Side-chain requirements of a minibinder against a ribosomal subunit interface protein

The surface covered by the binder lay across two helices and the adjoining loops of a ribosomal subunit interface protein from Pseudomonadota. It combined tyrosines and aliphatic side chains with a mostly acidic set of charged residues. All structures and outcomes described here were predicted by computation, and none was observed in an experiment.

The target had the sequence: MKNLSILCKDFDLTDAIKLYATEKMSALDKYFPEAGAAASFNLRLGKVSNSHNSGKIFYAEVSIKTPEKNFGALVESEDIYAAIDQLKDDLAHNIAHYKDKEHTKNIRSARKFKEELHTVAE

The starting minibinder, 75 residues long, had the sequence: MSRKEELFKIHWKVLRKQLKELGDFSEEELEKFKKLMRIGFEYPPPGKTPPANWADELLEALLEVAKRIVELLKQ

Predicted structure:
């Protein structure tokens, strides 16, 4: 993965956290097969401001910018690795949903164009 | 694969790289460090939370042991 930036606030970005985040974000590359060079990932990790006895200590936030659409997600968790996991799952869902919508639009547009061609030709 | 096993693989990858940079540990010696990390993952001290927080502490503790070994061999 070549277009990933990681910013970390209020805790140490260890090599283990960096590698885990990189591997999890790289799992999303399959949704951007056109060389991936057009997608940029901006990951922000940190501690939540008001850590009560709730167990929500960390947050993970990502912004993915592509020529067609930007994607984002934010997760809070007691565990930074769990936050990264959930972040990846949320993004995968959002991206898949967007691609399903785009496929449906393309089929509808193609049908409409064929109908217009029949009207004009006849 | 469970998150616990994923965390073990990631932390071992990091520790192994750091051990190789630190000194000339043989593959047999590296395997002993791997076994120690596995034991720490399976048997965390009382009061430690799930493997995520302990894994980072365990990695640093094993690296400190390795630094002490390298220091002793330089005598």

The binder's first helix laid Leu7, Ile10, His11 and Val14 over a patch formed by target Asp15, Ala16, Leu19, Tyr20 and Tyr81. From the same helix, Arg3, Glu6 and Lys13 formed salt bridges with target Asp85, Lys24 and Glu23, respectively, while Ala52 and Asp56 of the binder's third helix met target Tyr81. Each design was derived from, and compared with, the best one so far, here called the template.

Relative to the starting template, His11 to Phe seemed in the prediction to strongly disfavor complex formation. The histidine had rested against target Ala16 and Tyr81 and hydrogen-bonded to the latter, whereas the mutant could not be placed reliably. Phenylalanine keeps an aromatic ring but lacks the ring nitrogens, which suggested that the polar contact mattered.

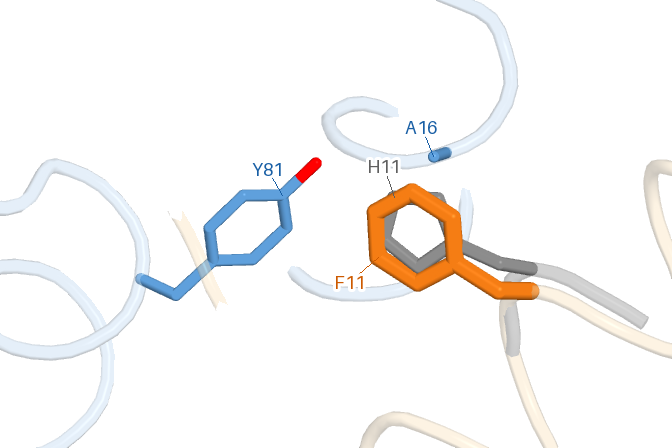
Binder His11 (gray) to Phe (orange), with target Ala16 and Tyr81 in blue. Each close-up shows one of several predicted models, with close polar atoms joined by dashes; the description keeps to bonds found in a majority of the models.

Computationally, the binder carrying Arg3 to Tyr bound far less favorably than the template. The arginine had lain against target Ala82 while pairing with Asp85, and no dependable arrangement emerged for the mutant. A rigid, neutral ring was probably a poor substitute for a flexible cation beside that carboxylate.

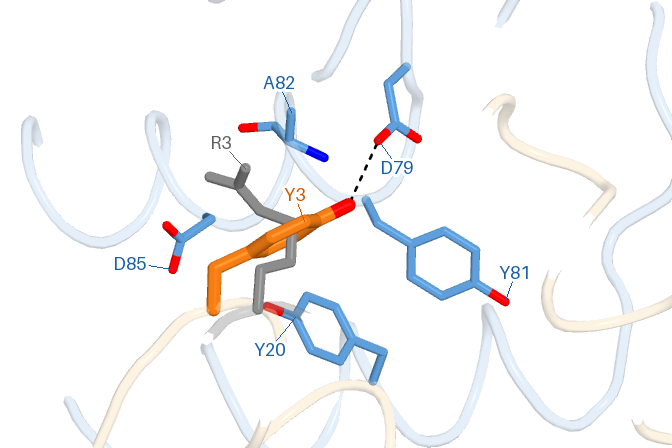
Binder Arg3 to Tyr, near target Tyr81, Ala82 and Asp85.

Asp56 was mutated to Met, and the predicted outcome was a steep decline in binding. The aspartate had linked the third helix to target Tyr81 by a hydrogen bond; with methionine, the binding mode became uncertain. A carboxylate accepts a hydrogen bond from a tyrosine hydroxyl much more readily than a thioether does, which may account for the loss.

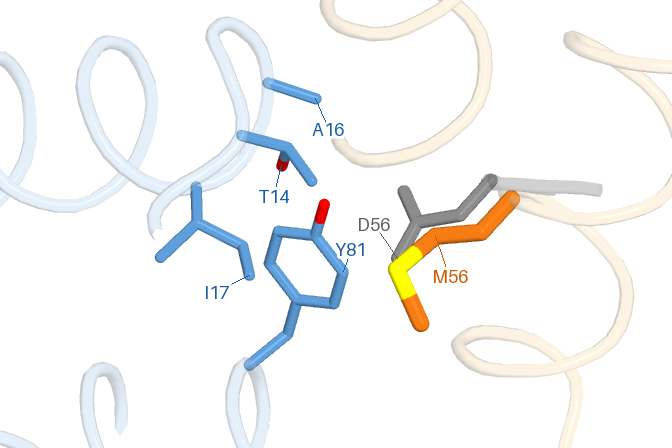
Binder Asp56 to Met, with target Thr14, Ala16, Ile17 and Tyr81.

Against the template, Ile10 to Arg was predicted to greatly disfavor association. The isoleucine had sat among target Ala16, Leu19 and Tyr20. No trustworthy complex was obtained with arginine, plausibly because its charge would be costly to bury among these largely nonpolar neighbors.

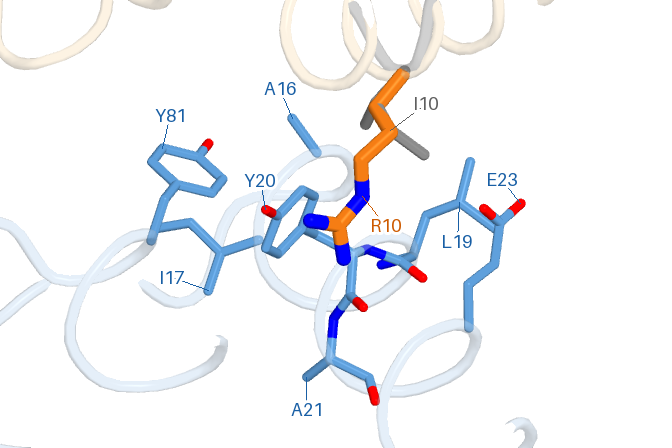
Binder Ile10 to Arg, laid onto the earlier design's pose, with target residues including Ala16, Leu19 and Tyr20.

In the calculations, the design with Arg3 to Asn bound less well than the template. Short and uncharged, asparagine kept neither the contact with target Ala82 nor the salt bridge to Asp85. Binder Glu6 came to rest on target Tyr20, apparently without making up the difference. Both replacements of Arg3 thus pointed to the value of its charge and reach.

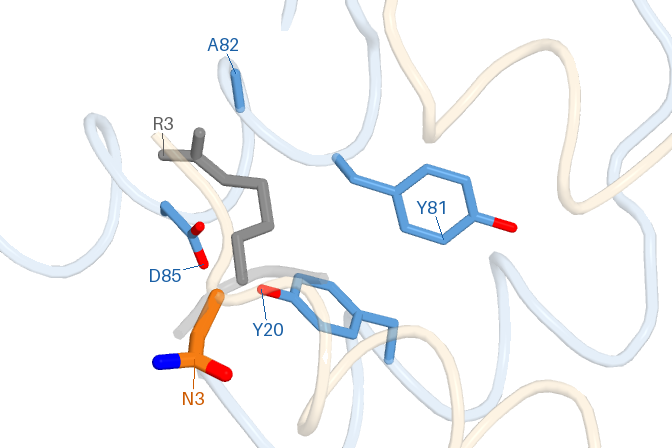
Binder Arg3 to Asn, with target Tyr20, Tyr81, Ala82 and Asp85.

Val14 was changed to Ala, and computed binding fell sharply. The branched valine had covered target Asp15 and Ala16, and without it the binder's position was poorly defined. Removing two methyl groups probably left this end of the target helix insufficiently covered.

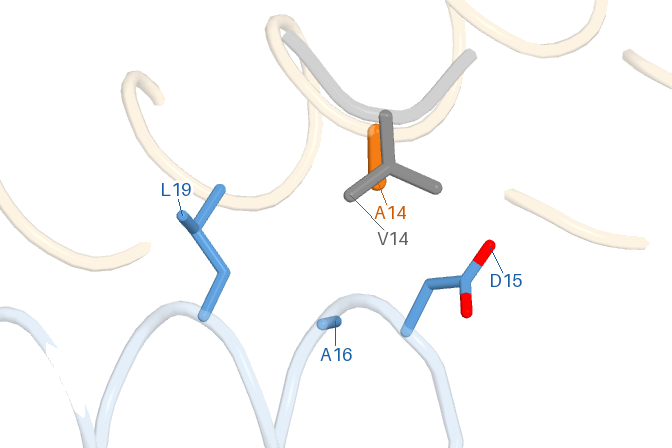
Binder Val14 to Ala, facing target Asp15, Ala16 and Leu19.

Ala52 to Thr appeared to leave modelled complex formation about where it stood in the template. Alanine had touched target Tyr81, whereas threonine leaned on Asp79 in the adjacent loop. One modest contact seemed to have been traded for another, and the mutation was not retained.

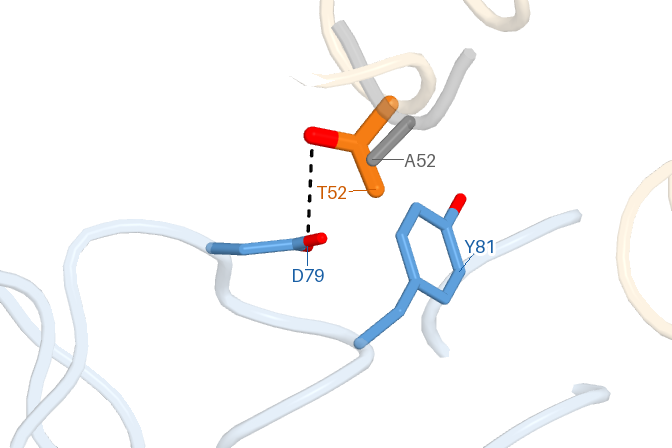
Binder Ala52 to Thr, beside target Asp79 and Tyr81.

The binder bearing Leu7 to Phe was computed to bind much less favorably than the template. Leucine had fitted against target Tyr20 and Tyr81, but the mutant yielded no convincing placement. Since both side chains are hydrophobic, the likelier difficulty was the size and flat shape of the ring.

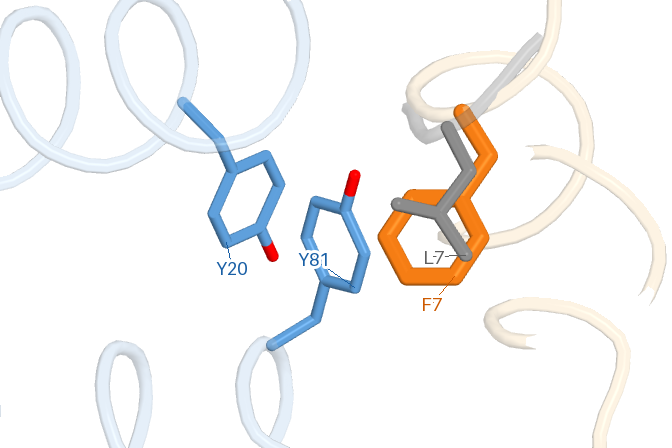
Binder Leu7 to Phe, with target Tyr20 and Tyr81.

Ala52 was mutated to Gly, and the predicted outcome was an improvement in binding. The contact with target Tyr81 gave way to a hydrogen bond from the binder's backbone to target Asp79, while binder Lys13 lost its salt bridge to target Glu23. Having no side chain may have let the main chain approach the loop as neither alanine nor threonine allowed. This design became the template.

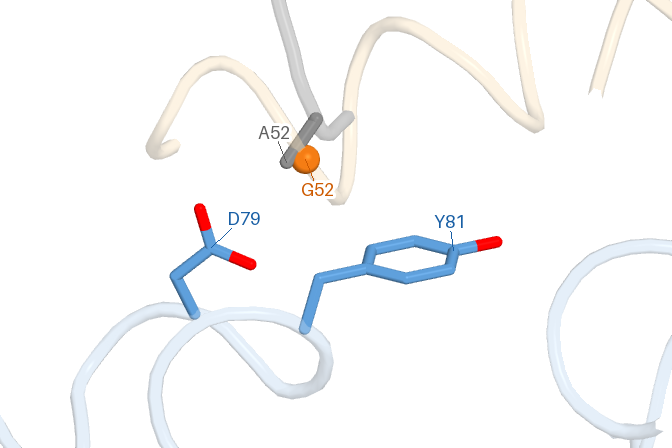
Binder Ala52 to Gly, beside target Asp79 and Tyr81.

Relative to this template, Lys9 to Arg seemed to favor complex formation in the model. The lysine, on the first helix, had made no lasting contact, but arginine formed a salt bridge with target Glu23, the partner that binder Lys13 had given up. As the charge was unchanged, the gain probably came from the reach and hydrogen-bonding geometry of the guanidinium group. Arg9 was carried forward with Gly52.

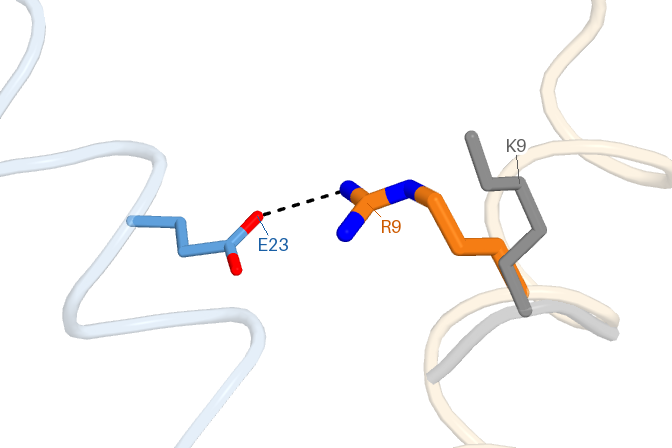
Binder Lys9 to Arg, with target Glu23.

Computationally, the design carrying Ile10 to Asn bound unfavorably compared with the template. Asparagine still touched target Leu19 and Tyr20 and hydrogen-bonded to the target backbone at Ala16 and Tyr20, and binder Lys13 regained its pairing with target Glu23. These polar gains apparently did not repay the loss of isoleucine's hydrophobic surface.

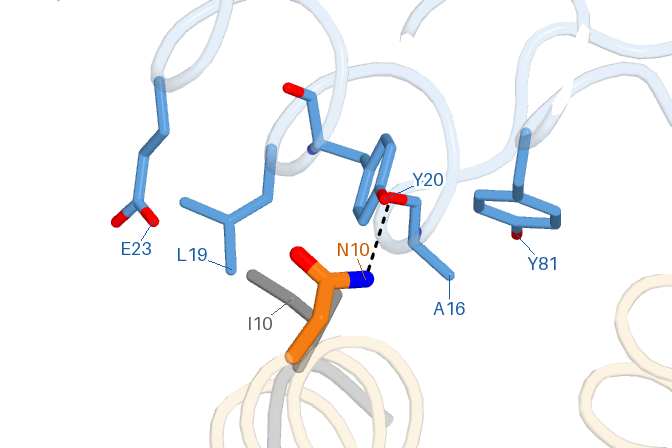
Binder Ile10 to Asn, among target Ala16, Leu19, Tyr20 and Glu23.

Asp56 was changed to Phe, with a large decline in predicted binding. The aspartate had both touched and hydrogen-bonded to target Tyr81; the phenyl ring lay against target Thr14 instead, and binder Pro50 lost contact with target Glu78. As with methionine, a hydrophobic side chain seemed unable to replace the bond to the tyrosine.

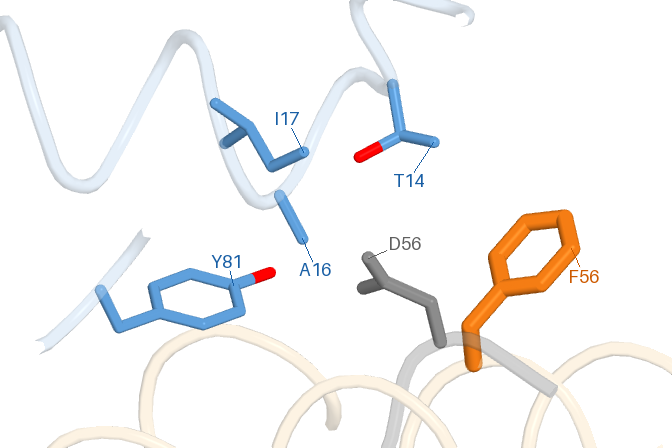
Binder Asp56 to Phe, with target Thr14, Ala16, Ile17 and Tyr81.

Compared with the template, Asn53 to Gln was predicted to favor association. The asparagine, on the third helix, had only grazed target Phe58 and Glu78, and the longer glutamine made no persistent contact, so the contacts did not explain the gain. Gln53 joined the template.

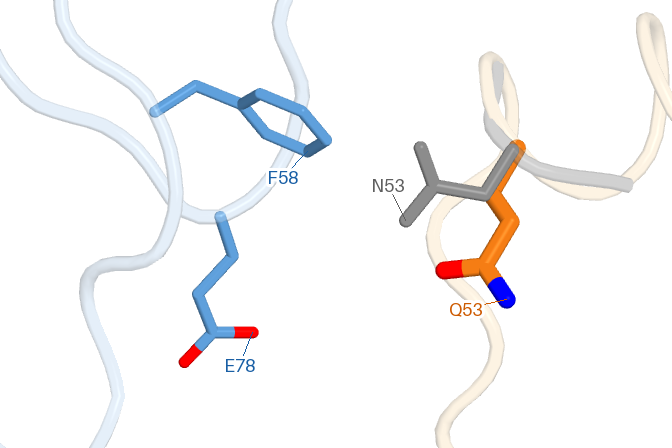
Binder Asn53 to Gln, with target Phe58 and Glu78.

As modelled, the binder with Ile10 to Trp bound far less well than the template. The indole reached target Leu19, Tyr20 and Glu23 and hydrogen-bonded to the backbone of Ala16. However, binder Arg9 lost its salt bridge to target Glu23, and binder His11 and Lys13 came away from target Ala16 and Leu19, respectively. The bulky ring appeared to gain its contacts by displacing its neighbors.

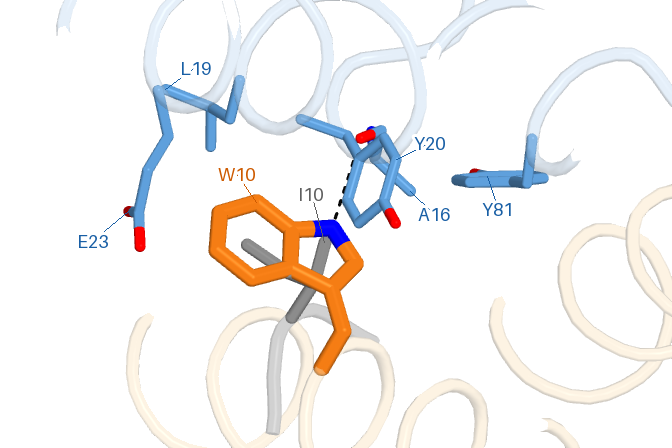
Binder Ile10 to Trp, among target Ala16, Leu19, Tyr20 and Glu23.

Val14 to Ala was introduced again, now in the updated template, and the result was a large drop in computed binding. This time the complex could be interpreted: alanine kept the contact with target Ala16 but no longer reached Asp15. This supported the inference that valine's bulk was needed to span both residues.

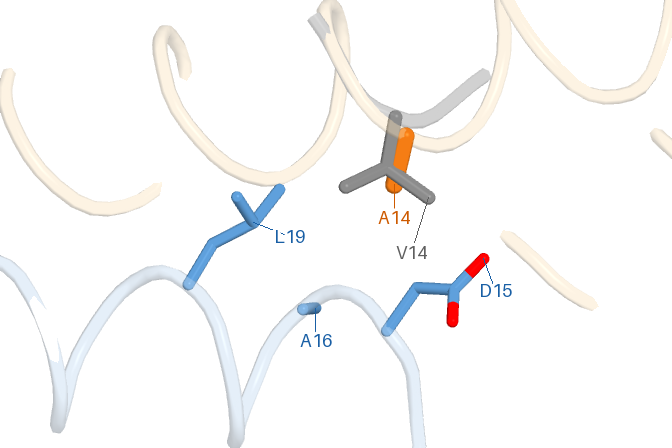
Binder Val14 to Ala, with target Asp15, Ala16 and Leu19.

Relative to the template, Pro50 to Lys seemed to disfavor formation of the modelled complex. The proline, in a binder loop, had nestled against target Glu78 and Asp79, whereas lysine merely brushed Asp79 despite its complementary charge. Binder Gly52 lost its hydrogen bond to target Asp79, and binder Lys13 its contact with target Leu19. Proline's rigidity may have held the loop in a shape that supported the Gly52 bond.

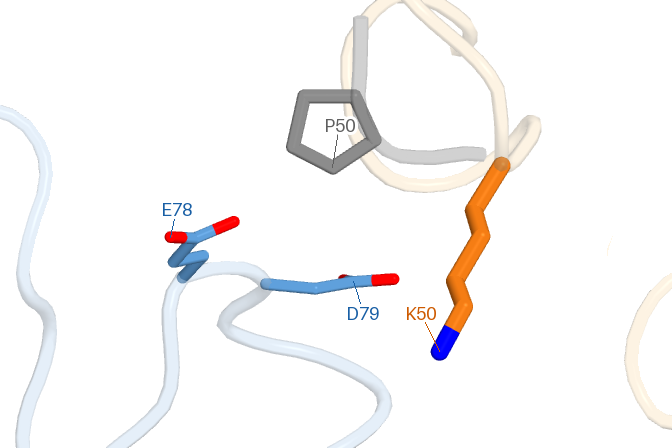
Binder Pro50 to Lys, beside target Glu78 and Asp79.

The best design overall combined Ala52 to Gly, Lys9 to Arg and Asn53 to Gln. It was predicted to bind far better than the starting design, and its interface was modelled with confidence.

Its sequence was: MSRKEELFRIHWKVLRKQLKELGDFSEEELEKFKKLMRIGFEYPPPGKTPPGQWADELLEALLEVAKRIVELLKQ

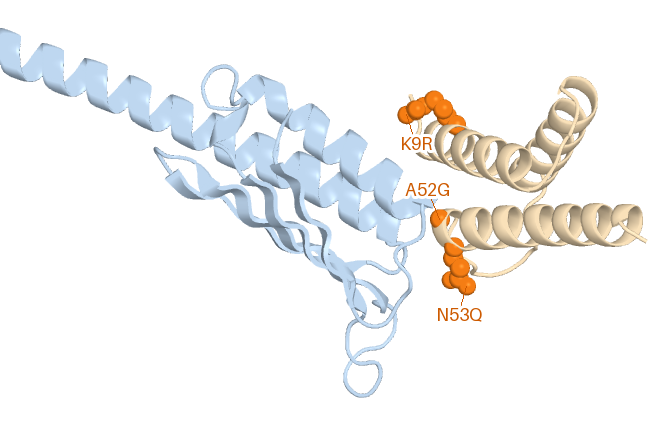
The whole final complex, with the target in pale blue, the binder in pale orange and the side chains that differ from the start as orange spheres.

Taken together, the predictions favored a first helix with closely fitted aliphatic side chains: Leu7 against target Tyr81, Ile10 among target Ala16, Leu19 and Tyr20, and Val14 over target Asp15 and Ala16. They also favored hydrogen-bonding partners for target Tyr81, supplied by binder His11 and Asp56, and arginines at binder positions 3 and 9 to pair with target Asp85 and Glu23. At the target's acidic loop, binder Pro50 and Gly52 were preferred, probably for the backbone geometry they allowed, while the preference for Gln53 remained unexplained. Binder Glu6, Lys13 and Gln18 also contacted the target but were never varied.

The predictions argued against enlarging binder positions 7 and 10 to aromatic rings, placing a polar or charged group at 10, or shortening 14. They likewise disfavored hydrophobic replacements at 11 and 56, loss of the positive charge at 3, and exchange of the loop proline for lysine, even beside acidic target residues.